# Fitting a helical minibinder to ThiS

How do you cover exposed hydrophobic side chains without stranding the charged groups beside them? That is the problem posed by our site on ThiS, a thiamine biosynthesis protein from Cyanophyceae. Burying nonpolar surface usually pays, but a charge that loses its water needs a new partner.

Here is the target: MSQSPPSPAGAPSPTPAAPEQASLTAPLAVTLGVTLTVNGKDVTCQAETSLPQFLEQQGMNPKLVAVEYNGQILHRQHWETTQIGPGDNLEVVTIVGGG

And here is our starting binder, 94 residues long: SYYFNSYSEAIREVERLSNEPDAVLSLAEWFLENEVDDSNIIQKIFKDKILGYIRRFKRLRRQGASLKAQRKVLRAIVLLMIALIDYMEEQANQ

Modelled complex:
């Protein structure tokens, strides 16, 4: 009563490894900015921009603002090590009014 | 009344109370009246801005505004308090 050998189920050729995706790697990485939301408005900045650099690029004095980063209170001592990333949400409150 | 041995301790207390409106407002009002140097222009501007938000929060609550609107103003108060204390700490270390 020994029965049929098992079907050769292990013969799927490995899908050829996807060819390298080189056409989408280096040039896009060099030119891509990141988009985030600041006070409900979309803003683009260069990848790897730190929070103080970003605030200055937006025309703000980092010493005169308060920041909520992705829903969390962000202490000033952590600003230098906070990198702006895609889809981040900032709420910024300034103590000085602009004209 | 409140007592803090350091600016870091005050920051921690503001954060700890950040979702308790009555407690954080009491702390903020006390801090603004007792610890802020009114002759320092930056501290005075922070103080006046925060007091304005406190008045807005109290008005919204009295008028029965939505909890979302109240929380948004409370969040601004907390954020500005942290920024003020950070500024004062940086000043003290110079």
């Amino acid at each position: 009563m020994s029965q049929s050998p098992p079907s050769p189920a292990g013969a799927p050729s490995p899908t050829p490894a996807a060819p390298e995706q080189a056409s989408l790697t280096a040039p896009l990485a060099v030119t891509l900015g990141v988009t985030l939301t600041v006070n409900g408005k979309d803003v683009t900045c260069q990848a790897e921009t730190s929070l103080p650099q970003f605030l200055e690029q937006q025309g703000m004095n980092p010493k005169l603002v308060a920041v909520e980063y992705n829903g969390q209170i962000l202490h000033r001592q952590h600003w230098e090590t906070t990198q702006i990333g895609p889809g981040d949400n900032l709420e910024v409150v300034t103590i000085v009014g602009g004209g | 009344s409140y007592y803090f041995n350091s600016y870091s301790e005050a920051i921690r207390e503001v954060e700890r109370l950040s979702n308790e409106p009555d407690a954080v407002l009491s702390l903020a009002e006390w801090f603004l009246e007792n610890e802020v140097d009114d002759s320092n222009i930056i501290q005075k501007i922070f103080k006046d801005k925060i007091l304005g938000y406190i008045r807005r929060f109290k008005r919204l609550r009295r008028q029965g505004a939505s909890l979302k609107a109240q929380r948004k103003v409370l969040r601004a108060i907390v954020l500005l308090m942290i920024a003020l204390i950070d500024y004062m700490e940086e000043q003290a270390n110079q």

The structures, and every verdict on whether binding rises, falls or holds, are computed rather than measured.

At the start, the binder's helix 3 lies against target Leu64, Val93 and Ile95. Helix 4 crosses target Ala66, Ile73 and Val93, with salt bridges to Lys63, Glu68 and Arg76, while helix 1 reaches target His75. Each step mutates the best binder so far, which we call the baseline.

## 1. Positions 42 and 86

The predicted effect of Ile42 to Tyr with Asp86 to Leu is reduced binding. In the baseline, Ile42 rests on target Leu64, and Asp86 hydrogen-bonds to the backbone of target Arg76. Leucine's side chain cannot make that bond, but the variant has no reliable pose, and we cannot divide the blame.

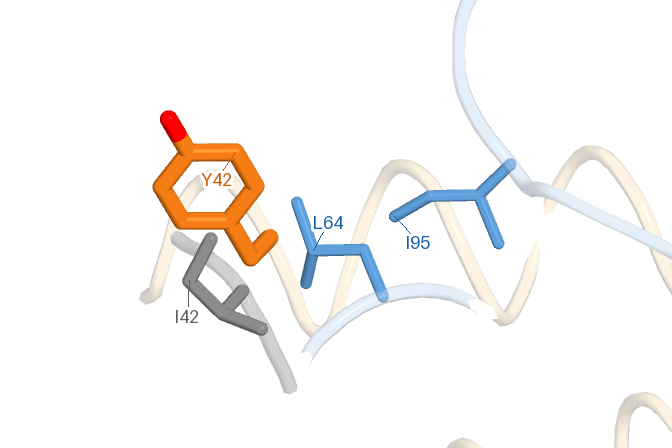
Ile42 to Tyr near target Leu64 and Ile95, with the old side chain gray, the new one orange and target residues blue. Throughout, dashed lines are the polar contacts of just the one model drawn; the description keeps to bonds found in a majority of the models.

## 2. Position 83

Next to the baseline, the Ala83 to Ile variant is predicted to bind worse. Alanine sets its lone methyl group, on helix 4, against target Ala66. Isoleucine plausibly needs more room than that strand leaves, though its placement is uncertain.

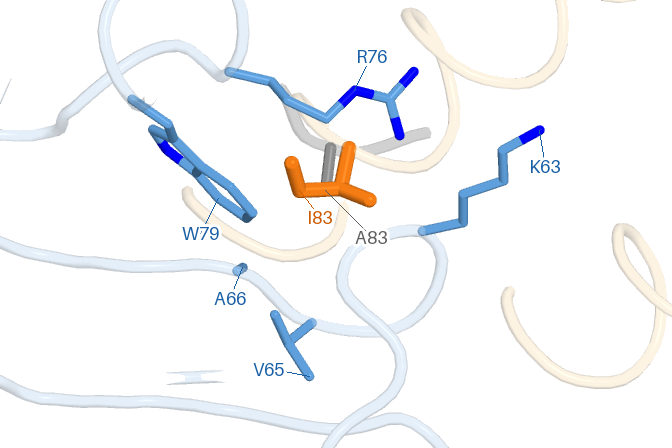
Ala83 to Ile, with target Val65, Ala66, Arg76 and Trp79.

## 3. Positions 42 and 82

There is reason to expect that Ile42 to Leu with Ile82 to Val strengthens binding. Leu42 only grazes target Lys63, Leu64 and Ile95, while Val82 keeps target Ile73 and lets go of His75. Elsewhere, binder Ala76 gains contact with target Val93, so perhaps the helices settle differently. Neither mutation can take sole credit, and we carry both forward.

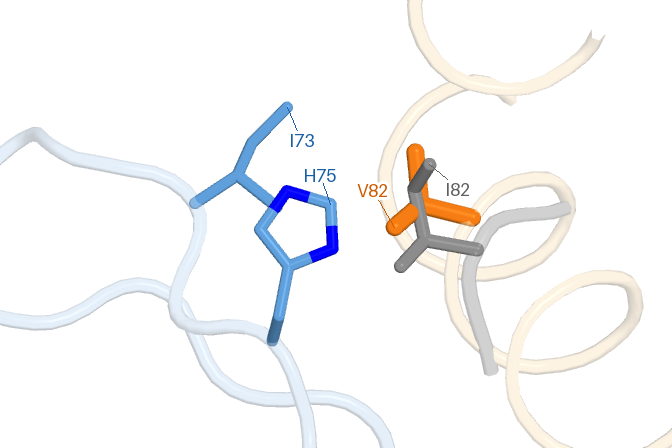
Ile82 to Val beside target Ile73 and His75.

## 4. Position 42

Leu42 to Asp seems, in the prediction, to hurt binding. Leucine's light touch on the target loops disappears, and aspartate finds no lasting partner, even with target Lys63 nearby. The short carboxylate probably prefers water, and we keep leucine.

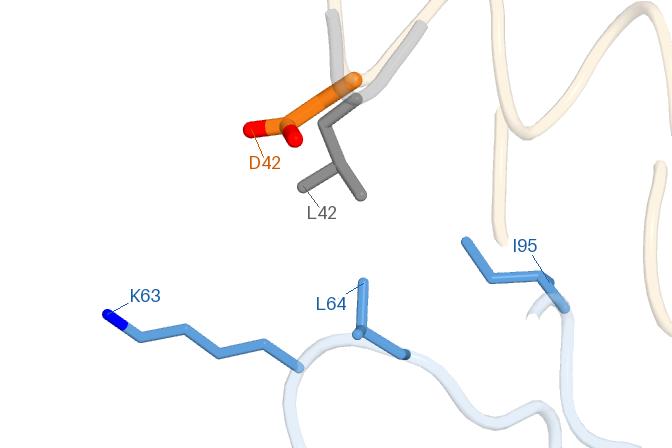
Leu42 to Asp, with target Lys63, Leu64 and Ile95.

## 5. Positions 78 and 86

Val78 to Trp with Asp86 to Tyr is a large predicted loss. In the baseline, Val78 brushes target Ile73 and Asp86 holds the backbone of target Arg76. Two new aromatic side chains may crowd helix 4, but no dependable pose emerges, and either could be responsible.

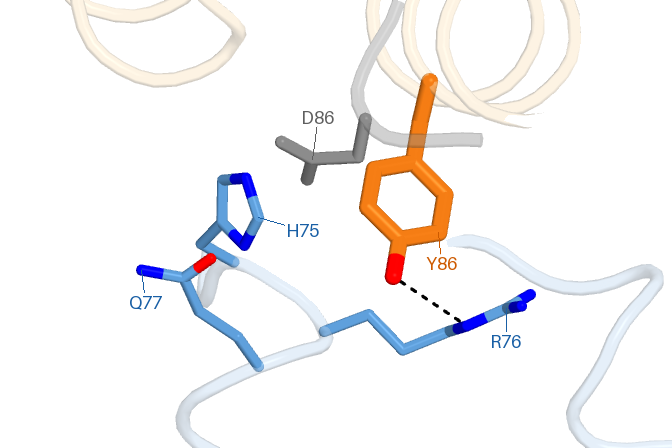
Asp86 to Tyr near target His75, Arg76 and Gln77.

## 6. Position 79

The computed effect of Leu79 to Gln is a sharp reduction in binding. This helix 4 leucine lies against target Glu68 and Ile73. The variant cannot be placed with confidence, but a likely cost is burying a polar amide where hydrocarbon used to sit.

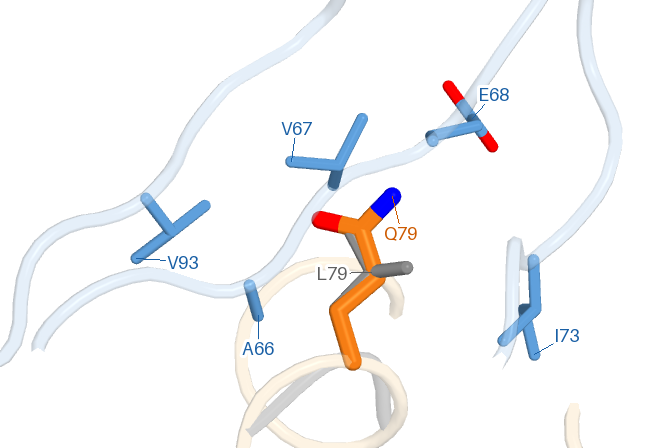
Leu79 to Gln, laid onto the earlier design's pose, with target Ala66, Glu68, Ile73 and Val93.

## 7. Position 45

Compared with the baseline, the Ile45 to Met variant is predicted to bind far better. Both side chains reach from helix 3 to target Ile95, and binder Asp86 now also touches target His75. Flexible, unbranched methionine may fit the loop more comfortably, although the contacts hardly explain so large a gain. Met45 joins the baseline.

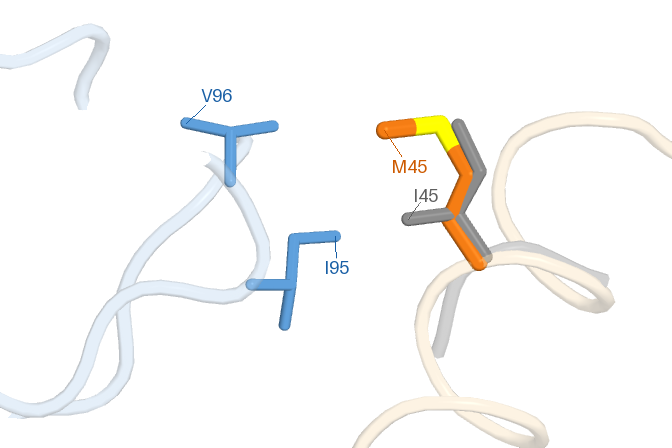
Ile45 to Met beside target Ile95 and Val96.

## 8. Position 49

We have reason to expect that Lys49 to Leu makes binding much weaker. Lysine, one turn along from Met45, also leans on target Ile95. Leucine's fork may fit poorly where a slender chain is accepted, but without a trustworthy pose that remains a guess.

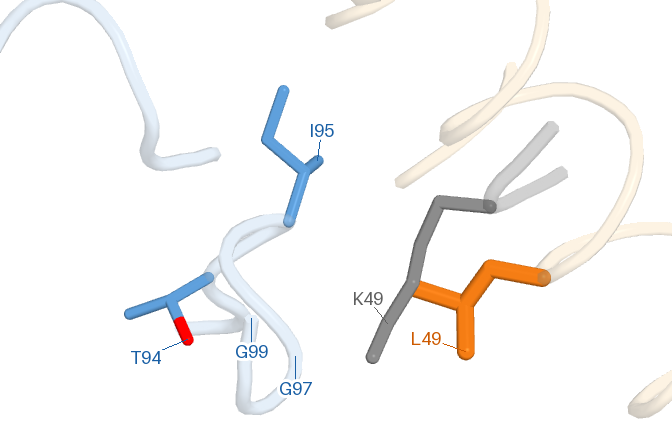
Lys49 to Leu, with target Thr94, Ile95, Gly97 and Gly99.

## 9. Position 87

Tyr87 to Ile appears to help modelled binding. Tyrosine has no steady target partner, whereas isoleucine, late in helix 4, settles against target Arg76. Binder Glu90 loses its salt bridge to that arginine, suggesting that the new packing outweighs the ion pair. We keep Ile87.

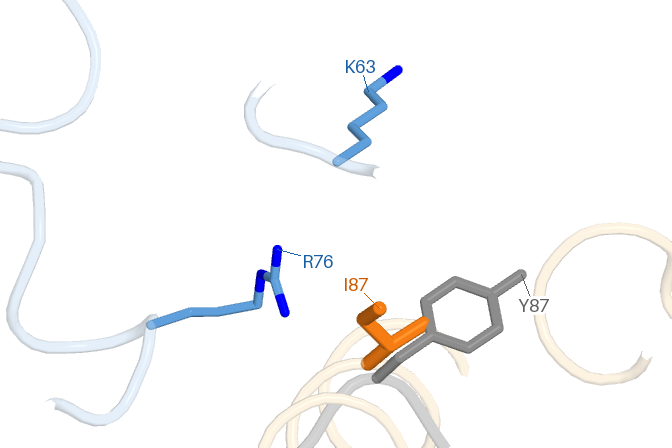
Tyr87 to Ile near target Lys63 and Arg76.

## 10. Position 83

Ala83 to Glu is a large loss for predicted binding. Glutamate retains target Ala66, adds Trp79 and Arg76, and even forms a salt bridge with the arginine. Why isn't that enough? Forcing a larger, charged group into close quarters probably costs more than those contacts repay.

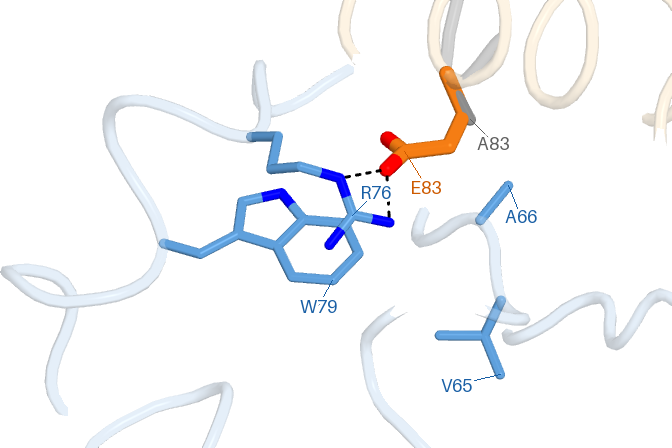
Ala83 to Glu among target Val65, Ala66, Arg76 and Trp79.

## 11. Position 80

The predicted effect of Leu80 to Phe is a steep drop in binding. Leucine, on helix 4, sits against target Val93. The ring also reaches target Ala66, Thr94 and Ile95, but binder Tyr53 loses its own hold on Val93. The extra bulk may disturb packing that the two helices share.

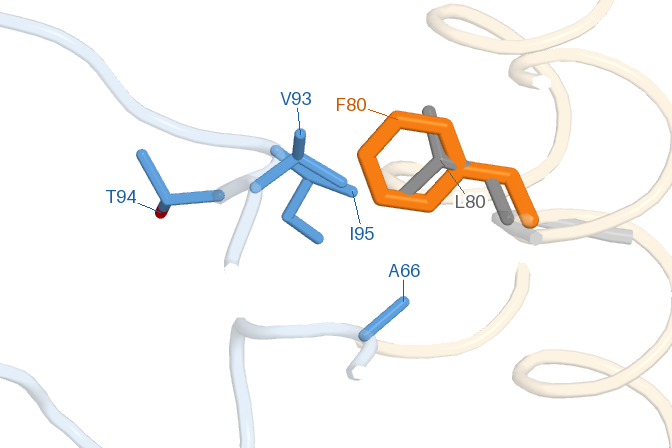
Leu80 to Phe, with target Ala66, Val93, Thr94 and Ile95.

## 12. Position 42

Set beside the baseline, the Leu42 to Phe variant is computed to bind worse. Phenylalanine presses on target Leu64, where leucine skims Lys63, Leu64 and Ile95. These contacts offer no clear explanation, though the rigid ring may be an awkward shape here.

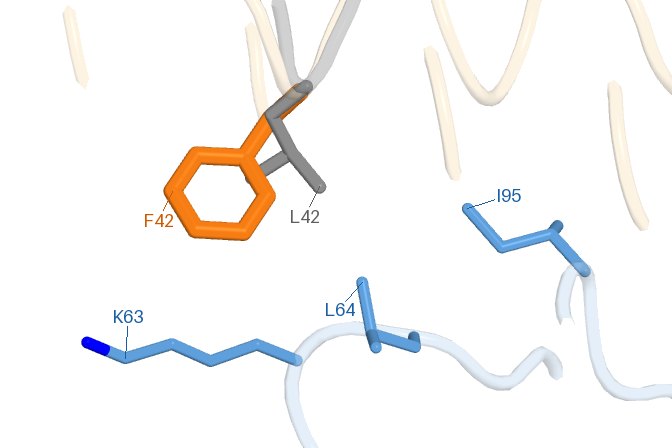
Leu42 to Phe near target Lys63, Leu64 and Ile95.

## 13. Position 74

We can expect Leu74 to Phe to leave binding about the same. Neither side chain keeps contact with the target, which probably explains the indifference. Nearby on helix 4, Ala76 picks up target Val93 while Arg75 slips off target Ile73. The baseline retains leucine.

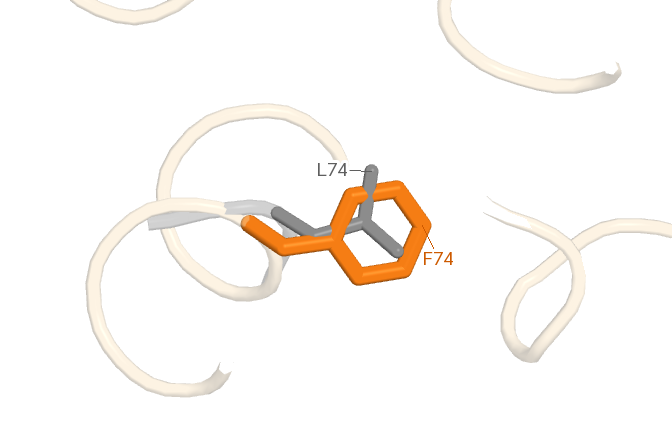
Leu74 to Phe, with no target residue close enough to draw.

## 14. Position 80

Leu80 to Met seems to hurt predicted binding. Methionine still meets target Val93, but binder Tyr53 loses that contact, as it does with phenylalanine. Hydrophobicity alone is apparently insufficient, and leucine's shape may be what lets both binder residues share the valine.

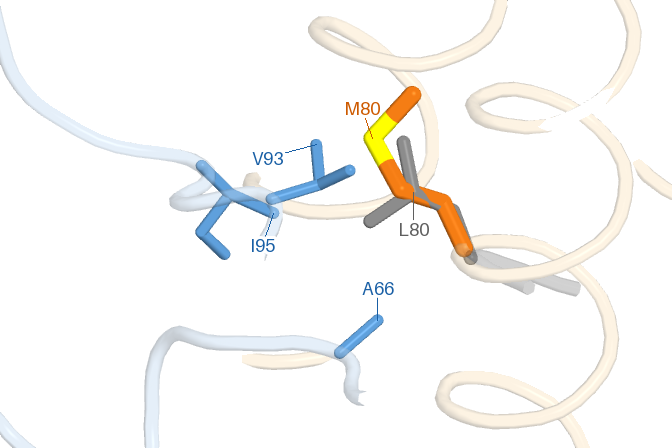
Leu80 to Met beside target Ala66, Val93 and Ile95.

## 15. Positions 11 and 75

Ile11 to Arg with Arg75 to Met is a heavy computed loss. On helix 1, position 11 still touches target His75. Binder Arg75, however, supplies a salt bridge to target Glu68, a hydrogen bond to the Gly71 backbone and packing on Ile73, whereas methionine merely grazes Glu68. Losing that network is a plausible cause, though the pairing leaves it unproven.

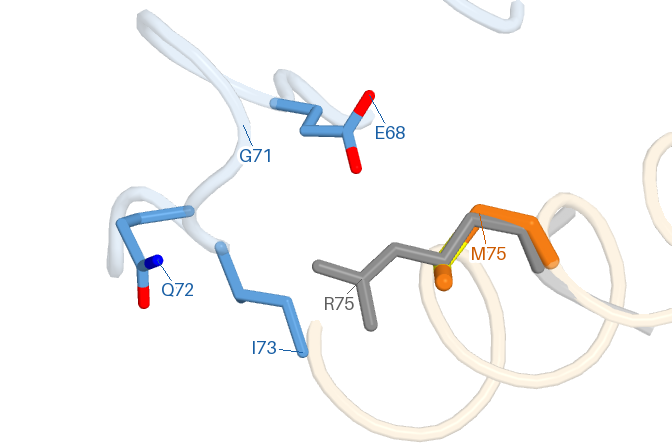
Arg75 to Met, with target Glu68, Gly71, Gln72 and Ile73.

## 16. Position 80

The modelled effect of Leu80 to Arg is a major reduction in binding. Leucine covers target Val93, and the arginine variant finds no convincing pose. A long, charged side chain is presumably hard to bury on this nonpolar patch, so Leu80 stays.

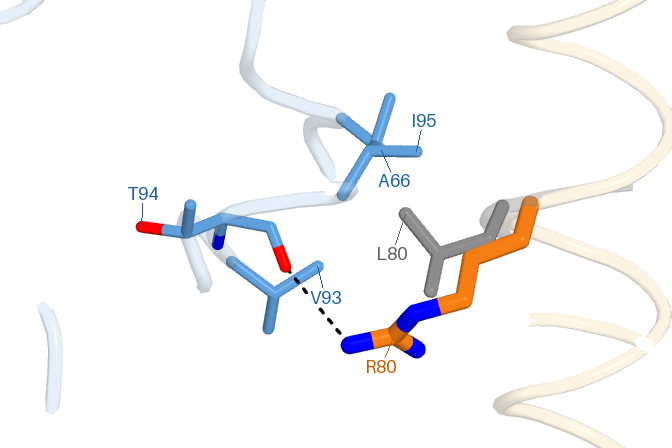
Leu80 to Arg near target Ala66, Val93, Thr94 and Ile95.

## 17. Position 86

Next to the baseline, the Asp86 to Ser variant is predicted to bind about equally well. Serine still touches target Arg76 but gives up the bond to its backbone, and both this position and binder Ile11 lose target His75. Those interactions therefore look dispensable here. With no gain, Asp86 remains.

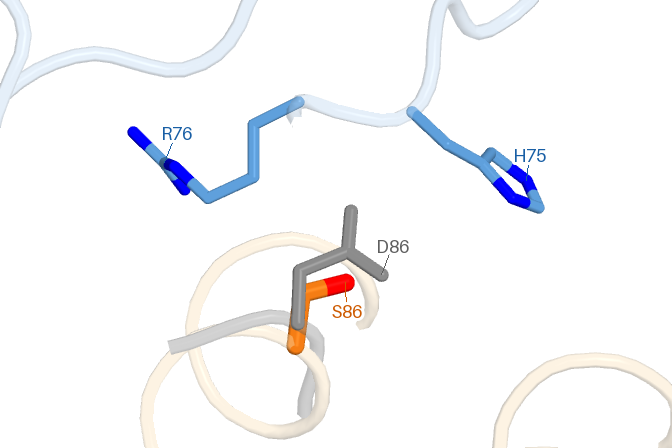
Asp86 to Ser beside target His75 and Arg76.

## 18. Position 49

There is reason to expect stronger binding from Lys49 to Ala. Alanine keeps the contact with target Ile95. Meanwhile binder Met45 gains target Leu64, binder Ala76 gains Val93 and binder Leu80 gains Ile95, although binder Arg75 leaves Ile73. A smaller side chain may let its neighbors draw closer. Ala49 enters the baseline.

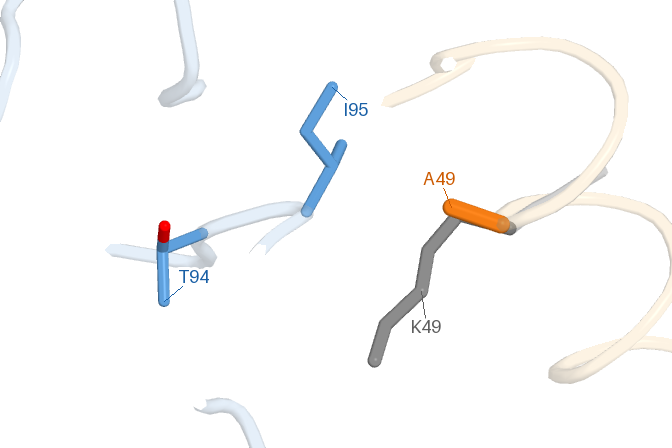
Lys49 to Ala, with target Thr94 and Ile95.

## 19. Position 86

Asp86 to Glu is roughly neutral for predicted binding. Both acids hydrogen-bond to target His75 and lie against His75 and Arg76. The longer glutamate adds a bond to the Arg76 backbone, but binder Ile11 loses target His75 and binder Met45 loses target Leu64. The changes may cancel, and we keep aspartate.

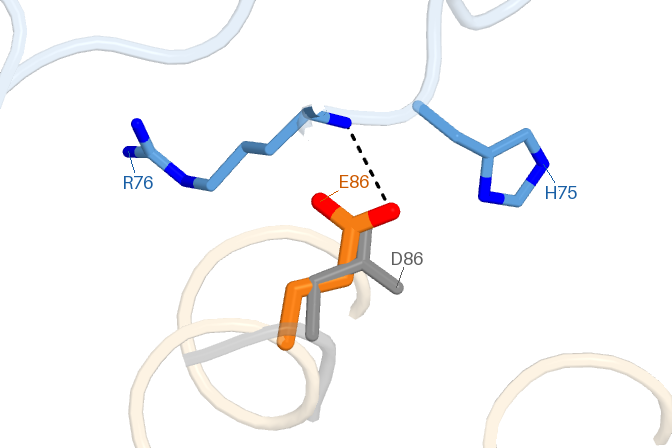
Asp86 to Glu near target His75 and Arg76.

## What ThiS asks of a binder

The best design in the series combines Leu42, Met45, Ala49, Val82 and Ile87, and is predicted to bind far better than the start, with a confidently modelled interface.

Its sequence is: SYYFNSYSEAIREVERLSNEPDAVLSLAEWFLENEVDDSNILQKMFKDAILGYIRRFKRLRRQGASLKAQRKVLRAIVLLMVALIDIMEEQANQ

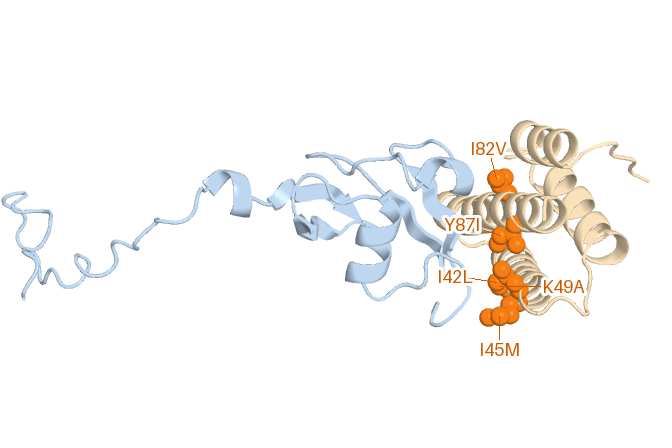
The final complex, with the target pale blue, the binder pale orange and side chains that differ from the start as orange spheres.

The predictions favor a closely fitted nonpolar center. Binder Met45 and Phe46 cover target Leu64 and Ile95, binder Tyr53, Ala76 and Leu80 share target Val93, and binder Leu79 and Val82 cover target Ile73. Among the side chains compared, they prefer flexible methionine at 45, leucine at 79 and 80, and small alanine at 49 and 83.

Around that center, they favor leucine over an acid or phenylalanine at 42, and isoleucine at 87 against target Arg76. Binder Arg75 looks worth keeping for target Glu68 and Gly71, although it is never tested alone. Position 86, which joins binder Ile11 at target His75, accepts the polar residues aspartate, serine and glutamate.

They disfavor extra bulk or charge at binder positions 80 and 83, a polar amide at 79 and leucine at 49. On this surface, a side chain that leaves room for its neighbors can fare better in the predictions than one that adds contacts of its own.